The target is small ribosomal subunit protein uS8.

Target sequence: MSVDTLSSAMIAIRNAEMIGKERCEVMATKLVGNVLKVMKNHGYIKGYEFVKEGIRSKFVVELTGNINNCGAIRPRFSSKVTEYEKYERRYLPARDFGILIVSTTKGVMSQKEARELGLGGVLLAFVY

Starting minibinder sequence: MSEEERERIREFFRRPQKALFEESLENNPEFREKYGEEYAKNPGFTEEFIEERYQKLMKRYLQ

Predicted structure:
Amino acid sequence: MSVDTLSSAMIAIRNAEMIGKERCEVMATKLVGNVLKVMKNHGYIKGYEFVKEGIRSKFVVELTGNINNCGAIRPRFSSKVTEYEKYERRYLPARDFGILIVSTTKGVMSQKEARELGLGGVLLAFVY
Amino acid sequence: MSEEERERIREFFRRPQKALFEESLENNPEFREKYGEEYAKNPGFTEEFIEERYQKLMKRYLQ
Repeated sequence: MSVDTLSSAMIAIRNAEMIGKERCEVMATKLVGNVLKVMKNHGYIKGYEFVKEGIRSKFVVELTGNINNCGAIRPRFSSKVTEYEKYERRYLPARDFGILIVSTTKGVMSQKEARELGLGGVLLAFVY
Repeated sequence: MSEEERERIREFFRRPQKALFEESLENNPEFREKYGEEYAKNPGFTEEFIEERYQKLMKRYLQ
């Protein structure tokens, strides 16, 4: 059994936002860091800082209060560029509201950026 | 934006927010500490909480 660190991180952020905390801590992995970077670039968090603590490392995430809901998408569906609209309707409240975070051959980015680049990808998370 | 679109977005938003509120009361001790007493006094607090968050969401969306 393994811990799904992305799912856990998104739950921690969601819970912290629900109570208005200014920051929270999540387990640091490369994947979580890539997702946090997309969230920062879209204004859902102020930033994040890597902190090494013994054998495990964490990100300290600075929150804005701009997240109404977020979570990991399980299973990690593969999506063609033409299919992003289907997933947007499934996970987001409106067209152009919120983002899906996807893993593409060019990196982890929002579905908005992936669509502009003509890239499909693997769905990782939603944020709105 | 039409009133029909606003209502559709509201319904899409309200359902998961209500579920999250209820889950948080049950499973998030910090949420219970912050909101539990107010909820106990006024069960209508849930709808007020959701409405406040919906208005904040729509302000960002329409911006």

Every structure and binding effect here is predicted by computer, not measured.

## Trial 1: Position 31

Problem: Binder Phe31, in helix 2, rests against target Met18 and Ile19. If we change Phe31 to Asp, does the binder lose its grip?

Solution: Yes, its predicted grip loosens greatly, and the starting design remains our reference, the best so far. No reliable bound arrangement emerges, probably because a short, charged side chain cannot cover these greasy residues.

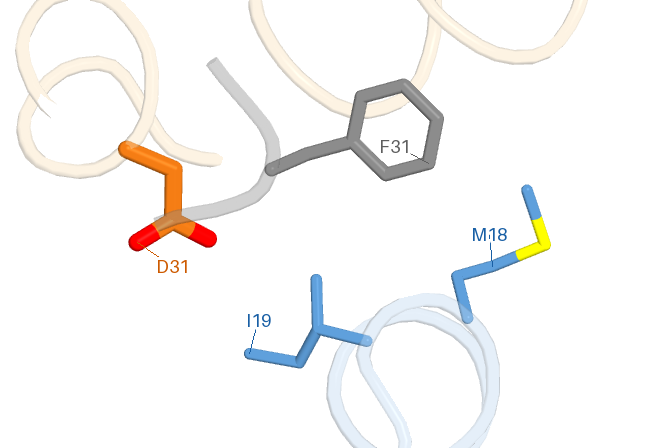
Phe31 to Asp, overlaid on the reference pose, with the old side chain gray, the new one orange, and target Met18 and Ile19 blue. Each close-up shows one of several predicted models, with close polar atoms joined by dashes; the text counts only contacts that most of the models share.

## Trial 2: Position 31 again

Problem: Consider the same binder ring against target Met18 and Ile19. Can you tell me if Phe31 to Arg compromises binding?

Solution: Yes, predicted binding is badly compromised, so Phe31 stays. Again the binder cannot be placed with confidence. Both charges fail, suggesting that this patch needs a nonpolar partner.

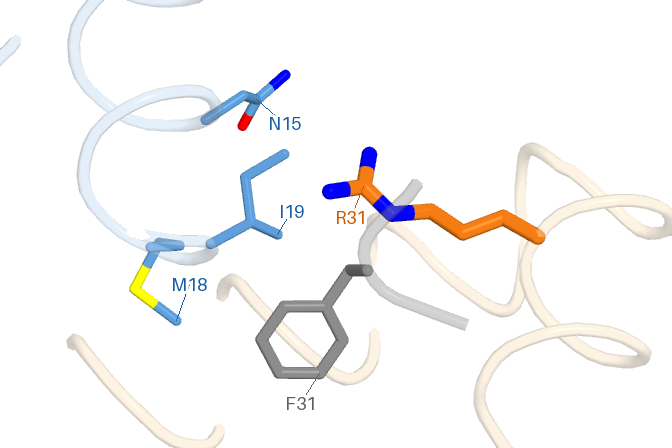
Phe31 to Arg, overlaid on the reference pose, beside target Asn15, Met18 and Ile19.

## Trial 3: Position 60

Problem: Binder Arg60, in helix 3, lies against target Asn66 and hydrogen-bonds to its backbone. Would Arg60 to Phe be a step backward?

Solution: No, it is a predicted step forward and becomes the reference. Phe60 gives up the hydrogen bond but still touches Asn66 and reaches target Tyr44, while binder Tyr61 gains a hydrogen bond to the backbone of target Gly98. Aromatic packing and the new bond plausibly outweigh the loss.

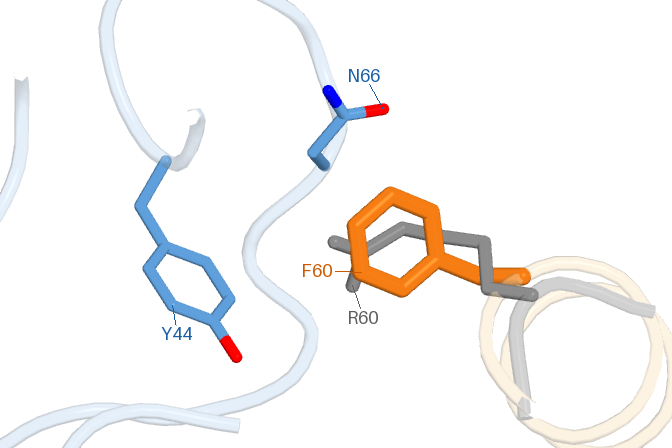
Arg60 to Phe, beside target Tyr44 and Asn66.

## Trial 4: Position 34

Problem: Binder Lys34, in helix 2, leans on target Ile19 and hydrogen-bonds to its backbone. Does Lys34 to Ala make the binder stickier?

Solution: No, it is predicted to be less sticky, and Lys34 stays. Alanine only grazes Ile19 and cannot supply the bond. A new hydrogen bond from binder Arg53 to the backbone of target Ile67 apparently fails to compensate.

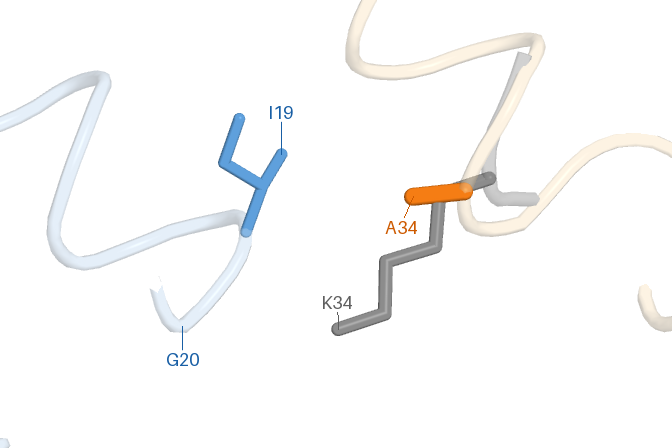
Lys34 to Ala, beside target Ile19 and Gly20.

## Trial 5: Positions 13 and 49

Problem: Binder Phe13, in helix 1, contacts target Asn68 and Tyr128, while binder Phe49, in helix 3, meets target Met18. What is the verdict on Phe13 to Leu with Phe49 to Val?

Solution: Unfavorable: predicted binding is much weaker, and the reference stands. No dependable complex emerges. Shrinking both side chains may leave gaps in the packing, though neither replacement can be blamed alone.

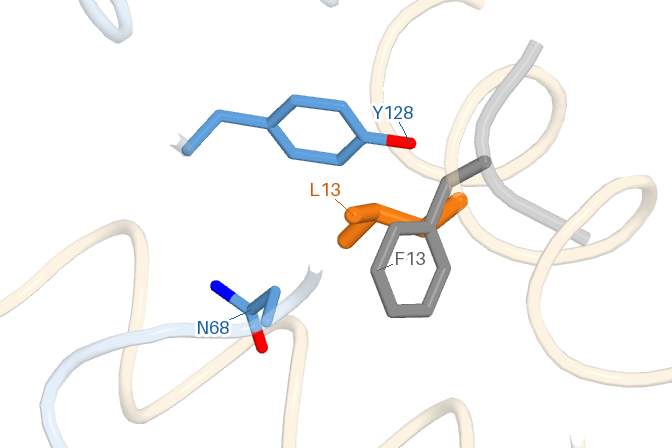
Phe13 to Leu, beside target Asn68 and Tyr128.

## Trial 6: Position 34 again

Problem: Binder Lys34 offers target Ile19 both packing and a backbone hydrogen bond. What happens if we go with Lys34 to Phe?

Solution: Modelled binding gets weaker, so we keep lysine. The ring still lies against Ile19, but the bond is gone. Binder Arg53 again bonds to target Ile67, and binder Met1 leaves target Phe97. Alanine and phenylalanine both lack lysine's hydrogen bond, which suggests that it matters.

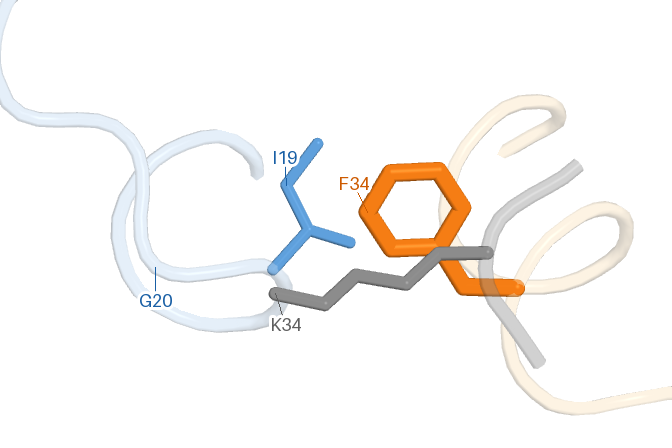
Lys34 to Phe, beside target Ile19 and Gly20.

## Trial 7: Position 52

Problem: Binder Glu52, in helix 3, has no lasting contact with the target. Would a Glu52 to Arg variant lose its grip?

Solution: No, its predicted grip stays about the same, and the reference keeps Glu52. Arginine finds no steady partner either, which is probably why reversing the charge matters little.

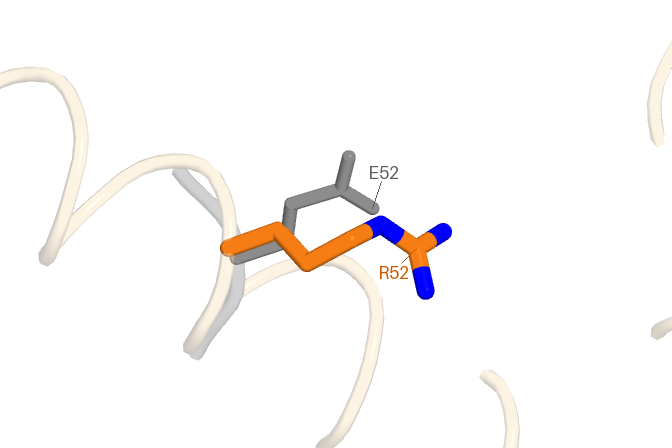
Glu52 to Arg, with no target residue near enough to draw.

## Trial 8: Position 57

Problem: Binder Leu57, in helix 3, sits against target Asn68, Phe97 and Tyr128. Can you tell me if Leu57 to Phe compromises binding?

Solution: It doesn't; it strengthens predicted binding and becomes the reference. Phe57 keeps Asn68 and Phe97 and trades Tyr128 for target Pro93. The ring may fit this largely nonpolar surface better than leucine, although binder Met1 and Phe13 lose touch with target Phe97 and Tyr128, respectively.

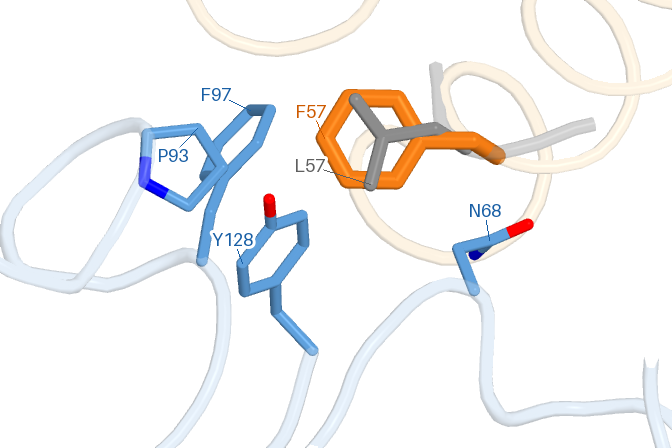
Leu57 to Phe, among target Asn68, Pro93, Phe97 and Tyr128.

## Trial 9: Position 12

Problem: Binder Phe12, in helix 1, nestles among target Arg90, Tyr91, Leu92, Pro93 and Tyr128. Would Phe12 to Trp be a step backward?

Solution: Yes, computed binding worsens, and the reference is unchanged. Trp12 retains only Pro93. Despite gains elsewhere, binder Ile9 leaves target Pro93 and Ala94, and binder Tyr35 leaves target Ile19. In this design, the larger ring seems to unseat its neighbors.

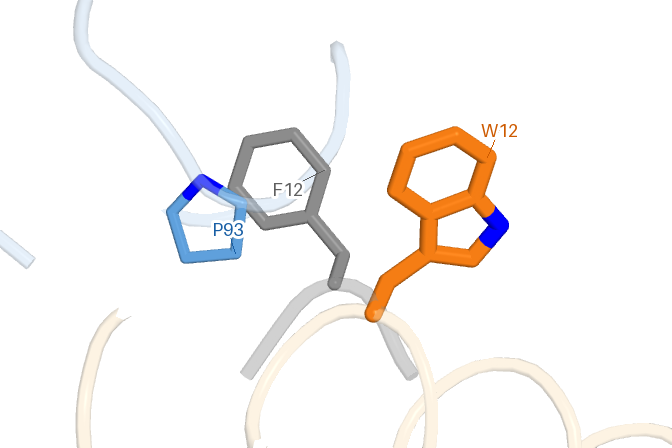
Phe12 to Trp beside target Pro93, with the old binder overlaid on the new pose.

## Trial 10: Positions 24, 31 and 62

Problem: Binder Ser24, in helix 1, grazes target Met18; binder Phe31 covers target Met18 and Ile19; and binder Leu62, in helix 3, touches target Phe97. Do Ser24 to Ala, Phe31 to Leu and Leu62 to Val together make the binder stickier?

Solution: No, it is predicted to be far less sticky, and none is kept. Its placement becomes uncertain. Earlier trials make the lost Phe31 ring a suspect, but this combination cannot isolate it.

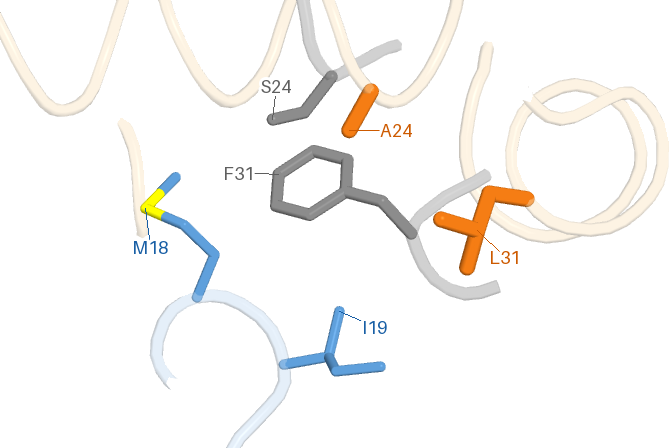
Phe31 to Leu and Ser24 to Ala, overlaid on the reference pose, beside target Met18 and Ile19.

## Trial 11: Positions 24, 49 and 61

Problem: Binder Ser24 brushes target Met18, and binder Phe49 presses against it. Binder Tyr61, in helix 3, contacts target Tyr44, Phe97 and Gly98, hydrogen-bonding to Tyr44 and the Gly98 backbone. What is the verdict on Ser24 to Val, Phe49 to Gly and Tyr61 to Phe?

Solution: Unfavorable: modelled binding is far weaker, and the reference holds. No trustworthy pose is found. Glycine removes a ring and may loosen helix 3, while Phe61 lacks tyrosine's hydrogen-bonding hydroxyl, but any of the three replacements could contribute.

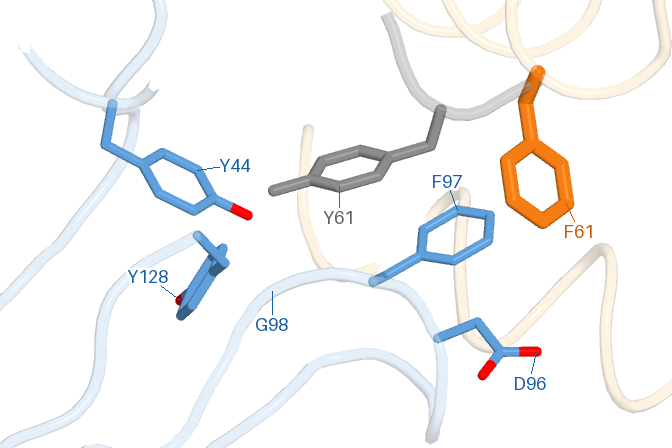
Tyr61 to Phe, overlaid on the reference pose, among target Tyr44, Asp96, Phe97, Gly98 and Tyr128.

## Trial 12: Position 30

Problem: Binder Glu30, in helix 2, touches target Ile19 and forms a salt bridge with target Lys21. What happens if we go with Glu30 to Trp?

Solution: Predicted binding gets much weaker, so Glu30 stays. The binder docks differently, with Trp30 against target Glu25, Val26, Met27 and Arg56. Losing the charge pair while adding bulk probably disfavors the original arrangement.

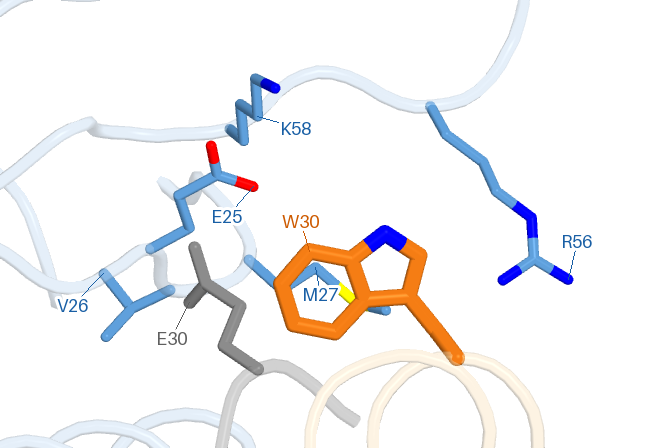
Glu30 to Trp near target Glu25, Val26, Met27, Arg56 and Lys58, with the old binder overlaid on the new pose.

## Trial 13: Positions 5, 17 and 57

Problem: In binder helix 1, Glu5 has no steady target partner, and Gln17 hydrogen-bonds to the backbone of target Asn68. Binder Phe57 contacts target Asn68, Pro93 and Phe97. With Glu5 to Arg, Gln17 to Met and Phe57 to Met, would the binder lose its grip?

Solution: No, its computed grip tightens, and all three enter the reference. Arg5 forms a salt bridge with target Asp96, Met17 skims target Met18 and Asn68, and Met57 keeps only Phe97. Binder Arg53 gains hydrogen bonds to the backbones of target Glu17 and Met18. The new polar contacts may outweigh the losses, but no single replacement can take the credit.

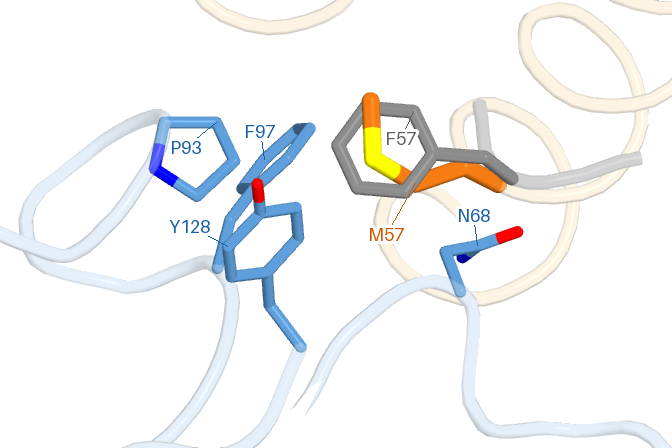
Phe57 to Met, among target Asn68, Pro93, Phe97 and Tyr128.

## Trial 14: Position 24

Problem: Binder Ser24 hardly reaches target Met18. Can you tell me if Ser24 to Leu compromises binding?

Solution: It doesn't; predicted binding strengthens, and this becomes the reference. Leu24 settles against target Asn15 and Met18, and contacts shift elsewhere, including the loss of a salt bridge from binder Glu23 to target Arg14. Leucine likely fills space that serine leaves empty. The earlier alanine and valine came with other replacements, so they say little about this position.

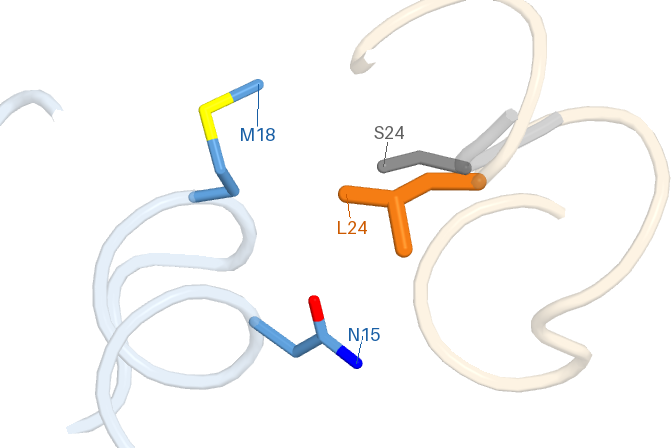
Ser24 to Leu, beside target Asn15 and Met18.

## Trial 15: Positions 12 and 49

Problem: Binder Phe12 lies against target Arg90 through Pro93 and Tyr128, and binder Phe49 against target Met18. Would Phe12 to Val with Phe49 to Ile be a step backward?

Solution: Yes, predicted binding worsens, and neither is kept. Val12 reaches only Pro93, and Ile49 has no steady target contact. Both side chains may be too short, though their effects cannot be separated.

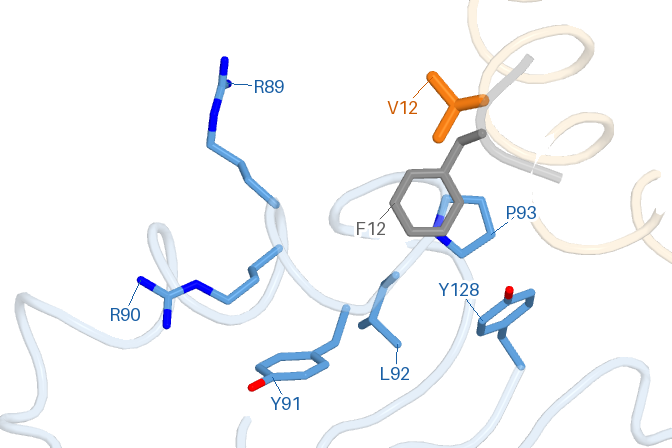
Phe12 to Val, near target Arg89 through Pro93 and Tyr128.

## Trial 16: Positions 12 and 22

Problem: Binder Phe12 still contacts target Arg90 through Pro93 and Tyr128, while binder Glu22, also in helix 1, has no lasting target contact. Do Phe12 to Trp and Glu22 to Leu make the binder stickier?

Solution: Yes, it is predicted to be stickier, and both join the reference. This time Trp12 holds target Tyr91, Leu92, Pro93 and Tyr128, while Leu22 finds no steady partner. Binder Met1, Phe13 and Glu30 regain target Phe97, Tyr128 and Ile19, respectively, as some other contacts lapse. The contrast with trial 9 may reflect Leu22 or the replacements adopted in between; the contacts do not settle which.

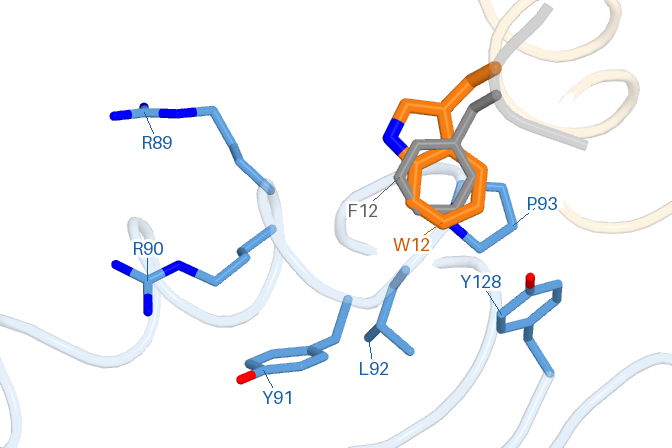
Phe12 to Trp, near target Arg89 through Pro93 and Tyr128.

## What the predictions favor

The best design comes from trial 16 and is predicted to bind far better than the start. It carries Glu5 to Arg, Phe12 to Trp, Gln17 to Met, Glu22 to Leu, Ser24 to Leu, Leu57 to Met and Arg60 to Phe.

Final sequence: MSEERRERIREWFRRPMKALFLELLENNPEFREKYGEEYAKNPGFTEEFIEERYQKMMKFYLQ

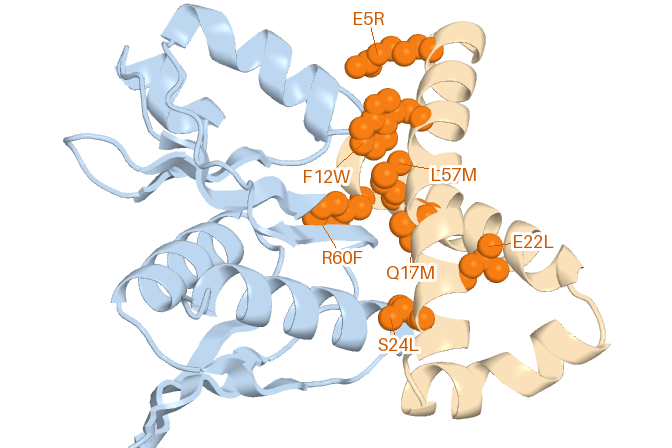
The final complex, with the target pale blue, the binder pale orange, and side chains that differ from the start as orange spheres.

Around target Met18 and Ile19, the predictions favor large nonpolar side chains, supplied by binder Leu24, Phe31 and probably Phe49. Beside them they favor polar anchors: binder Glu30 pairing with target Lys21, and binder Lys34 bonding to the Ile19 backbone.

Across target Tyr44, Asn68, Tyr91 through Gly98 and Tyr128, they favor aromatic rings at binder positions 12, 13, 60 and 61, with a sizable nonpolar residue at 57. Binder Arg5, facing target Asp96, also looks useful, although it, Phe13, Phe49 and Tyr61 are tested only in combinations. Whether tryptophan suits position 12 appears to depend on the rest of the binder.

The predictions argue against putting charge at binder position 31, removing the polar anchors at 30 and 34, or shrinking several interface side chains at once.